Fitting a nanobody to an abasic site processing protein

The surface covered by this nanobody, on an abasic site processing protein from Actinomycetota, was a largely greasy patch of strands, loops and helix with a few charged side chains. All structures and binding outcomes described here came from computation, and none was measured.

Target sequence: MFNTRIESADKPMWRAPMEHDRCVIACRWFYESHGSETAVSERTGRQIKQQYVFRIPDEPVMLIGGVRRGSQFSMVTTQANADMKPIHPRMPLIVRQGELDLWLGPDYRALADRSDIPLESKPVH

Starting nanobody: DVQLQASGGGSVQAGGSLRLSCVASQNIDSFVFMGWYRQVPGSQRERVALIIIDTLYYAGSVEGRFTISRDNAKNSIYLQMNNLKPEDSAVYYCRAFLFRDYWGQGTQVTVSS

Predicted complex (target, then binder):
Amino acid sequence: MFNTRIESADKPMWRAPMEHDRCVIACRWFYESHGSETAVSERTGRQIKQQYVFRIPDEPVMLIGGVRRGSQFSMVTTQANADMKPIHPRMPLIVRQGELDLWLGPDYRALADRSDIPLESKPVH
Amino acid sequence: DVQLQASGGGSVQAGGSLRLSCVASQNIDSFVFMGWYRQVPGSQRERVALIIIDTLYYAGSVEGRFTISRDNAKNSIYLQMNNLKPEDSAVYYCRAFLFRDYWGQGTQVTVSS
Repeated sequence: MFNTRIESADKPMWRAPMEHDRCVIACRWFYESHGSETAVSERTGRQIKQQYVFRIPDEPVMLIGGVRRGSQFSMVTTQANADMKPIHPRMPLIVRQGELDLWLGPDYRALADRSDIPLESKPVH
Repeated sequence: DVQLQASGGGSVQAGGSLRLSCVASQNIDSFVFMGWYRQVPGSQRERVALIIIDTLYYAGSVEGRFTISRDNAKNSIYLQMNNLKPEDSAVYYCRAFLFRDYWGQGTQVTVSS
């Protein structure tokens, strides 16, 4: 899976996909590696970056904005908000259910700022 | 490729009930979301109810009166509309998202006082 930064939406590679092929996926949580912390993989025994699981408090589901390029899906990312920044500098472009039509409509760039979305995180063994 | 067929609209007096149905042309298990929207002439479509995975969402104006439900065996979603008001009069569209957006053709609901 290849991520696409929302800031790159106007670049030639992404302009047509972002204009015509925006999509969403639904999930209950997502994972991201810490930028520098490490842990021992339970599967391989090797040292890997520490994983964290993220969810929105009190919300059973979230939508994540994406874009298709041909047959491949690319998750759209934004700058990490205050809750995620200690873990990783980027976060998925999270779409709340009330923002669904904004994301799938022409004014989707309004969702580039996700500072209002609370996230809780836990390390994953 | 995905076709959505909405039905069950009609005319009813205020306070009455209607049940809308939307049948998809394929299994709905993998859809990211499905739901109901409505539109009066001259206005944009507005969201009425939505299912994302197993979580239900409602517009404030219909909460407590309308219930969205799903029957995966029949590839269908439903909208049970109770205590209908004249303001609920609109064309109702079902919507589904899989890899892209799909819309049904709509069914008219008319609520008279």

Residues are numbered sequentially along each chain, without an antibody numbering scheme. In the starting model, the binder's CDR1 loop lay on the target's strand from Val24 to Ala26, CDR2 reached target Arg28 and Val61, and CDR3 and the framework met the helical stretch around target Asp101. Each round was compared with the parent sequence, the best design up to that point.

Round 1. F33R+Y57D likely made the nanobody a far looser binder than the parent sequence. In CDR1, Phe33 had rested on target Val24, Leu100 and Leu104, while CDR2's Tyr57 lay against target Val61 and Gln97. The variant had no reliable pose. Charges probably suited these spots poorly, though the two effects could not be separated.

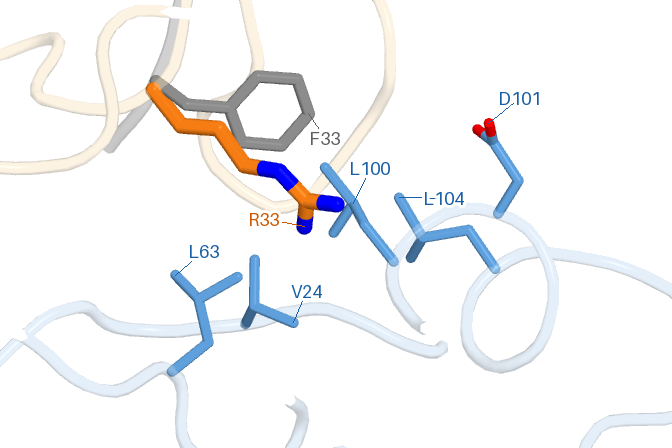
F33R laid onto the parent's pose near target Val24, Leu100 and Leu104, with the old side chain gray, the new one orange and target residues blue. Here and below, any dashes link polar atoms that lie close in one sampled model; the description keeps to bonds found in a majority of the models.

Round 2. With D54L+F97T, the parent sequence was predicted to remain much the better binder. Asp54 in CDR2 had formed a salt bridge with target Arg28, and Phe97 in CDR3 had covered target Cys23, Val24 and Leu104. No trustworthy pose emerged, and losing either the charge or the ring could have been responsible.

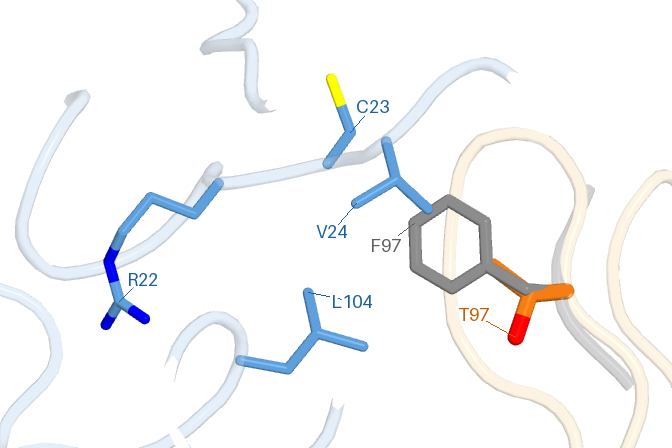
F97T superimposed on the parent's pose beside target Cys23, Val24 and Leu104.

Round 3. I52M was predicted to be strongly detrimental to binding. In CDR2, methionine kept isoleucine's contacts with target Val61 and Leu63 and added Gln97. However, binder Val32, Phe33 and Ile53 each lost a contact along the target's Val24 to Cys27 strand, suggesting that the longer side chain shifted its neighbors.

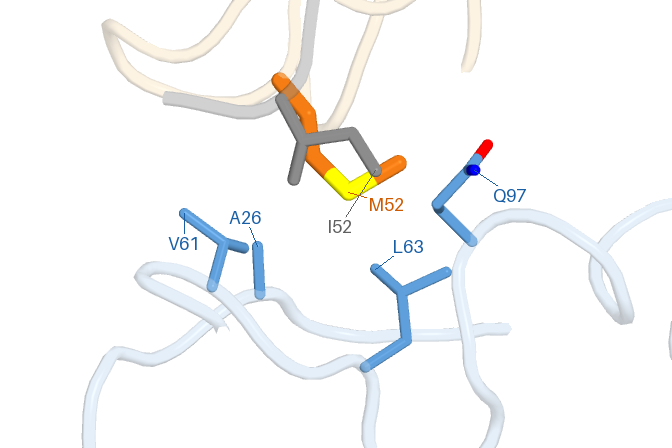
I52M with target Val61, Leu63 and Gln97.

Round 4. L50V likely loosened binding a great deal. Leu50 in CDR2 had only grazed target Leu100, and valine brushed target Gln97 instead. Binder Val32 and Phe33 left target Val24, and framework Tyr37 lost its hydrogen bond to target Asp101, so the leucine may have helped seat the whole interface.

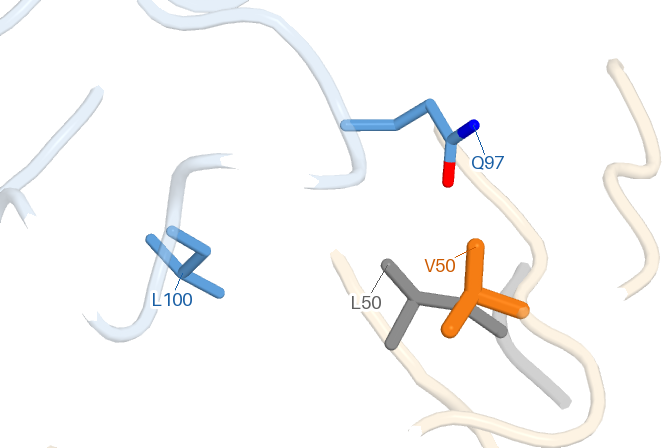
L50V near target Gln97 and Leu100.

Round 5. F33L left the parent sequence far ahead in predicted binding. Leucine held on to target Leu100 but missed Val24 and Leu104, and binder Tyr37 came away from target Asp101. Being greasy was apparently insufficient without the ring's breadth.

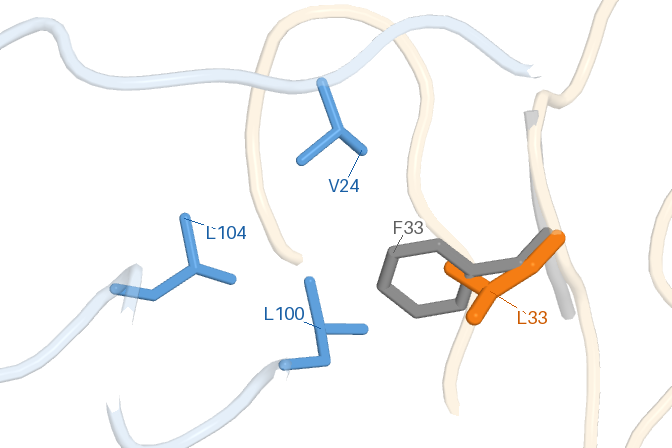
F33L facing target Val24, Leu100 and Leu104.

Round 6. F33V+F99K was computed to be very harmful to binding, and the variant could not be placed with confidence. Valine offered less surface than Phe33 to the target's greasy cluster, while lysine put a positive charge where CDR3's Phe99 had leaned on target Arg68. Either might have done the damage.

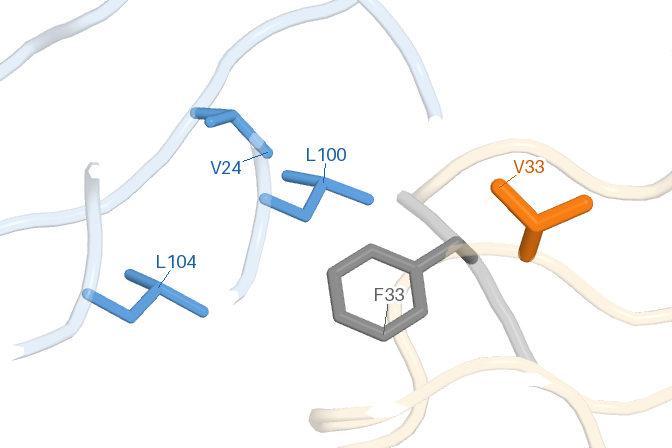
F33V with target Val24, Leu100 and Leu104.

Round 7. T55I+R95K likely produced a much weaker binder, with no dependable pose. CDR2's Thr55 had touched target Pro60 and Val61, and CDR3's Arg95 had formed a salt bridge with target Asp101. Lysine keeps the charge but lacks arginine's forked hydrogen-bonding tip, one possible cause that this pair could not isolate.

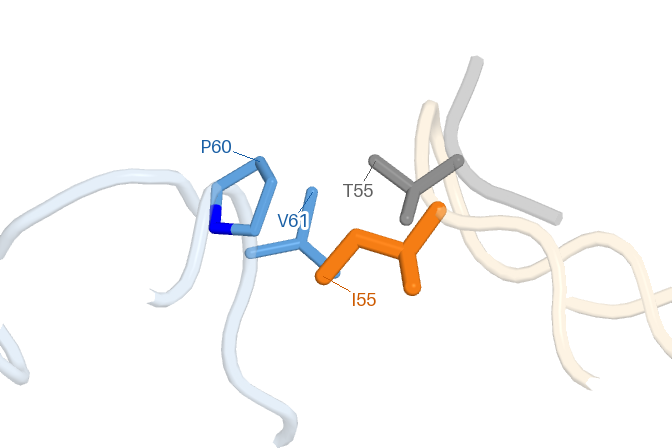
T55I overlaid on the parent's pose next to target Pro60 and Val61.

Round 8. Given F97Q, the parent sequence was expected to bind far better than the variant. Glutamine only skimmed target Cys23 and Val24 and lost Leu104, while binder Tyr37 parted from target Asp101. A flexible polar chain seemed a poor substitute for a flat ring.

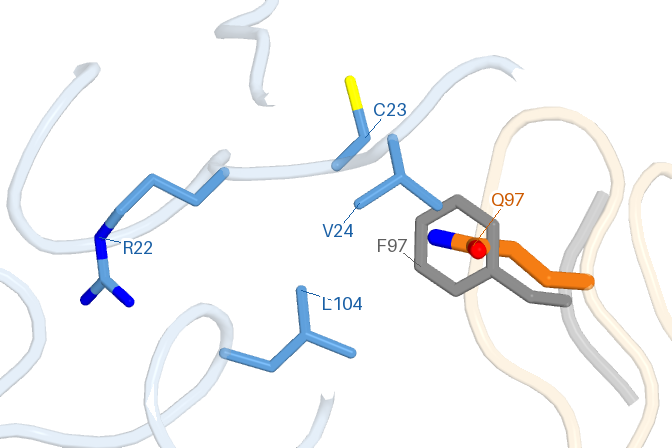
F97Q beside target Cys23, Val24 and Leu104.

Round 9. F33Q was predicted to hurt binding severely, leaving no convincing pose. An amide presumably could not replace the binder's phenyl ring against target Val24, Leu100 and Leu104, whose side chains offer no hydrogen bonds.

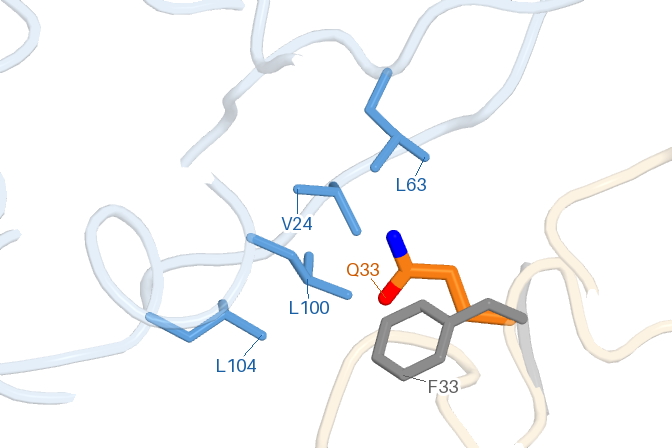
F33Q placed on the parent's pose near target Val24, Leu100 and Leu104.

Round 10. I53G likely made binding far looser, and the variant's position was uncertain. Ile53 in CDR2 had contacted target Ala26, Cys27, Arg28 and Val61. Glycine removed that side chain and may also have made the loop floppier.

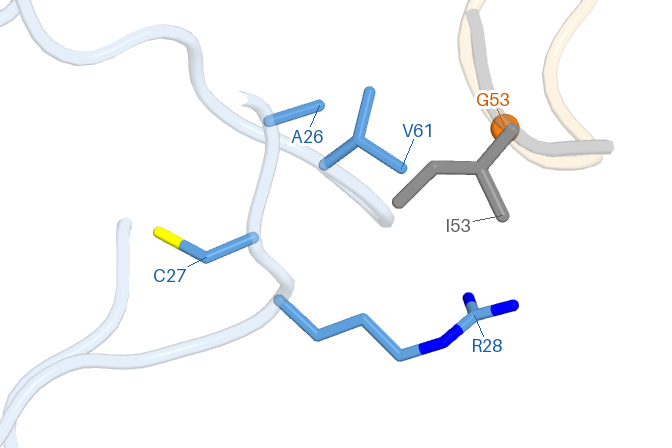
I53G set onto the parent's pose with target Ala26, Cys27, Arg28 and Val61.

Round 11. With F97H, the parent sequence was outperformed in predicted binding. Histidine still lay against target Cys23 and Leu104, and it exchanged packing on Val24 for a hydrogen bond to that residue's backbone. Binder Arg47 and Phe99 also gained hydrogen bonds involving backbone atoms, with target Gln97 and Arg68 respectively. A ring with a polar edge apparently suited this strand, and F97H was carried forward.

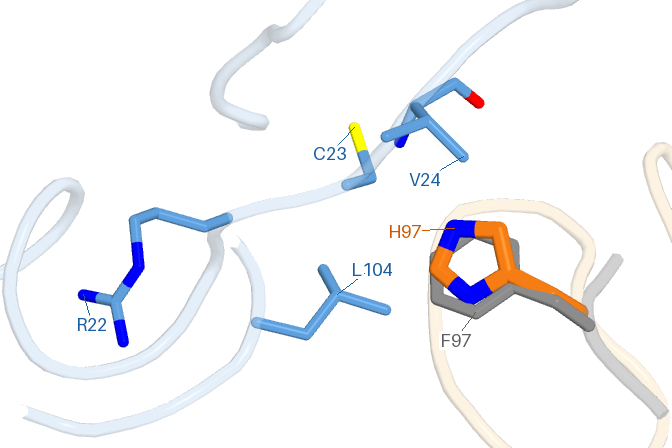
F97H against target Cys23, Val24 and Leu104.

Round 12. V32L+Y57R was predicted to be detrimental relative to the new parent. In CDR1, leucine kept valine's contacts with target Val24, Ile25 and Ala26 and added Leu63, but arginine lost tyrosine's hold on target Val61. Framework Arg47 traded its hydrogen bonds to target Gln97 for a salt bridge with Asp101. The new contacts seemingly did not cover the losses.

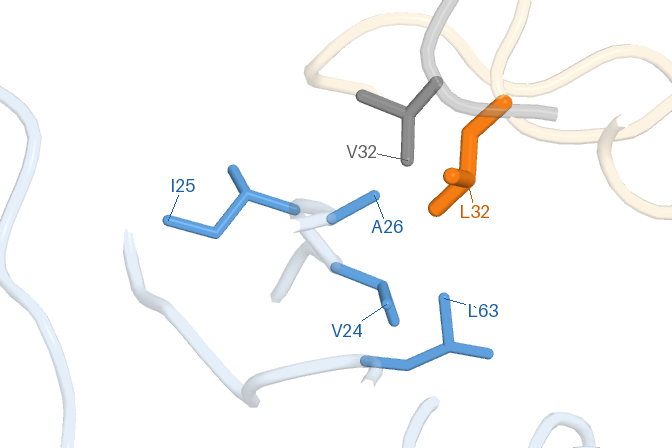
V32L with target Val24, Ile25, Ala26 and Leu63.

Round 13. I53L+Y57L likely gave a looser binder. Leu53 touched target Ala26 and Val61, just as isoleucine did in this parent. Leu57 kept target Gln97 but lost Val61, and binder Arg47 again switched from target Gln97 to Asp101. That hinted at position 57, without clearing position 53.

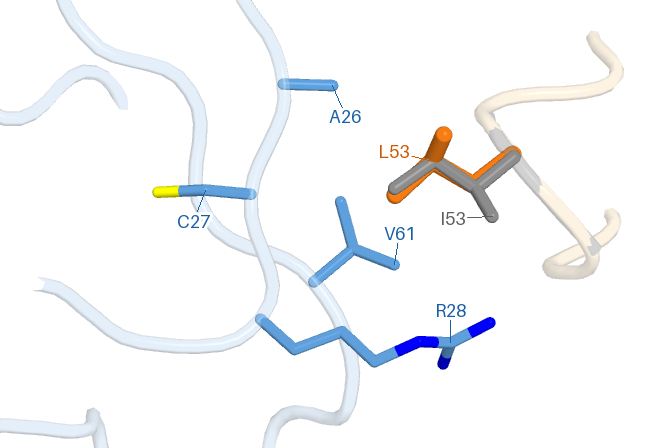
I53L near target Ala26 and Val61.

Round 14. Against I52Y, the parent sequence stayed by far the better predicted binder. Tyrosine kept target Leu63 but left Val61 for Gln97 and Leu100. As with methionine, binder Val32 lost target Ala26 and binder Phe33 lost target Val24, suggesting little room for a side chain longer than isoleucine.

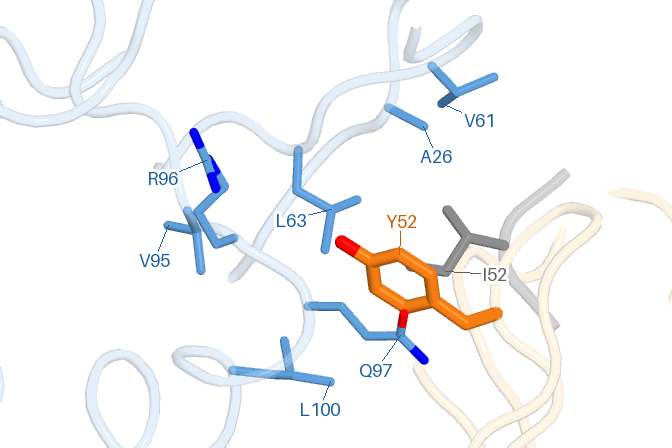
I52Y among target Val61, Leu63, Gln97 and Leu100.

Round 15. R100N was computed to be highly unfavorable for binding. The binder's Arg100, in CDR3, had sat close to target Arg68, and asparagine made only faint contact there. Removing a like charge would ordinarily be expected to help, so the contacts did not explain this result.

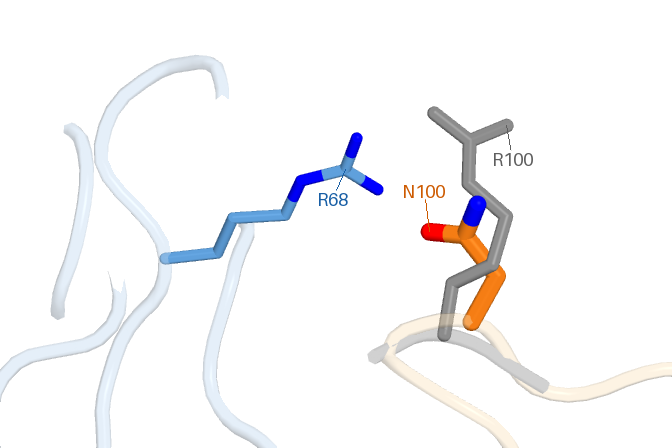
R100N beside target Arg68.

Round 16. Y57H+R95K likely weakened binding greatly, with no credible pose. The pair shrank the binder's ring on target Val61 and Gln97 and altered its salt-bridge partner for target Asp101. R95K had now appeared in two large predicted losses, but never alone.

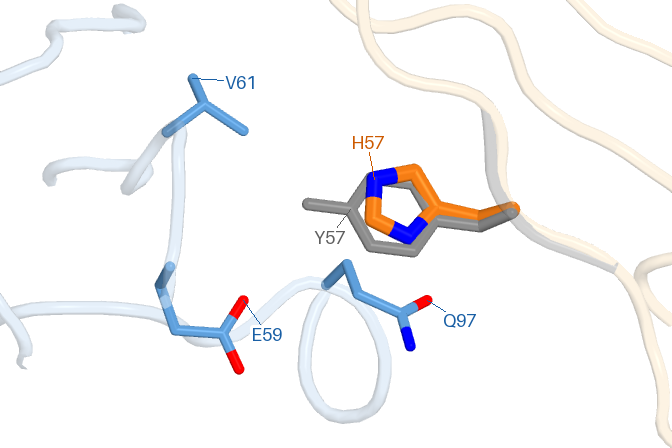
Y57H laid onto the parent's pose near target Val61 and Gln97.

Round 17. With I53M+T55V, the variant was predicted to outperform the parent sequence. Methionine kept target Ala26 and Val61 and reached Cys27 and Arg28, which isoleucine had touched in the starting design but not in this parent. Valine matched threonine's contacts with target Pro60 and Val61, with a methyl in place of the hydroxyl. Longer reach, a greasier fit or both may have helped, and the two replacements were carried forward together.

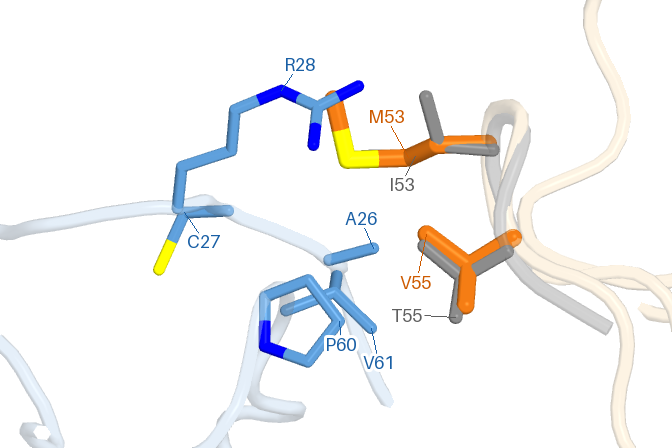
I53M+T55V with target Ala26, Cys27, Arg28, Pro60 and Val61.

Round 18. Y57R alone was predicted to be detrimental to binding. Arginine retained target Gln97 but lost Val61, and binder Leu50 slipped off target Leu100. Tyrosine's broad ring probably spanned Val61 and Gln97 better than a slender charged chain could.

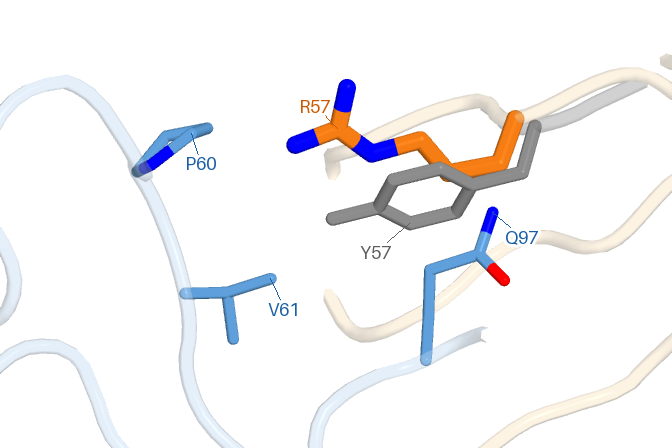
Y57R near target Pro60, Val61 and Gln97.

Round 19. L50V+Y57R likely made a far looser binder. Arg57 formed a salt bridge with target Glu59 and touched Pro60 and Gln97, but again missed Val61. Val50 gave up target Leu100 and merely brushed Gln97, while binder Phe33 lost target Leu104 and binder Tyr37 lost target Asp101. The larger drop than with Y57R alone implicated L50V, in keeping with round 4.

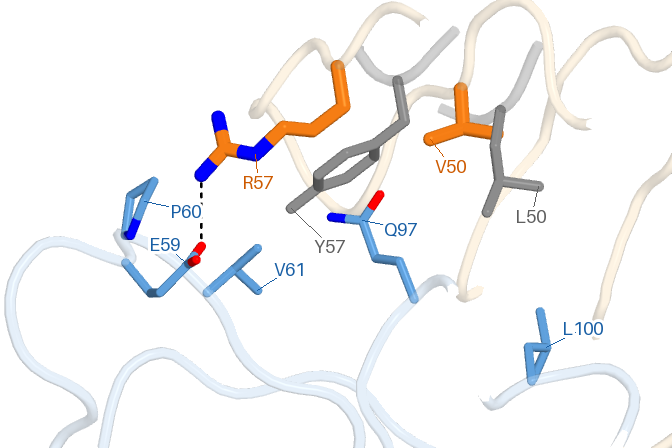
L50V+Y57R with target Glu59, Pro60, Val61, Gln97 and Leu100.

The best design overall came from round 17 and carried I53M+T55V+F97H. It had a confidently modelled interface and was predicted to bind far better than the starting nanobody.

Final sequence: DVQLQASGGGSVQAGGSLRLSCVASQNIDSFVFMGWYRQVPGSQRERVALIIMDVLYYAGSVEGRFTISRDNAKNSIYLQMNNLKPEDSAVYYCRAHLFRDYWGQGTQVTVSS

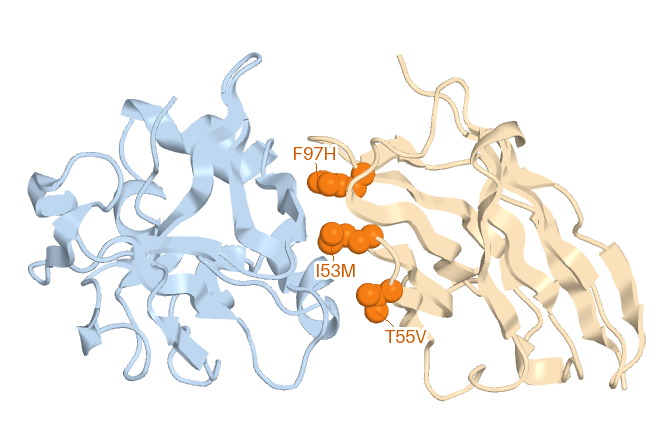
The whole final complex, with the target pale blue, the binder pale orange and side chains that differ from the start as orange spheres.

For this target, the predictions favored well-fitted rings on the greasy surface. Binder Phe33 covered target Val24, Leu100 and Leu104, and binder Tyr57 spanned target Val61 and Gln97. At binder position 97, the preferred ring was histidine, which could also hydrogen bond to the target's backbone. In CDR2 they favored Leu50 and Ile52 unchanged, with the Met53 and Val55 pair covering the target's Ala26 to Arg28 stretch and its Pro60 and Val61.

Around that core, the favored design kept binder Val32 on the target's strand, Asp54 paired with target Arg28, Tyr37 and Arg95 on target Asp101, Arg47 on target Gln97, and Phe99 and Arg100 near target Arg68. Of these, only Arg100 was replaced on its own. The predictions argued against giving up the rings, shortening position 50, lengthening position 52 or stripping position 53 to glycine, and against accepting a new contact at the cost of the existing fit.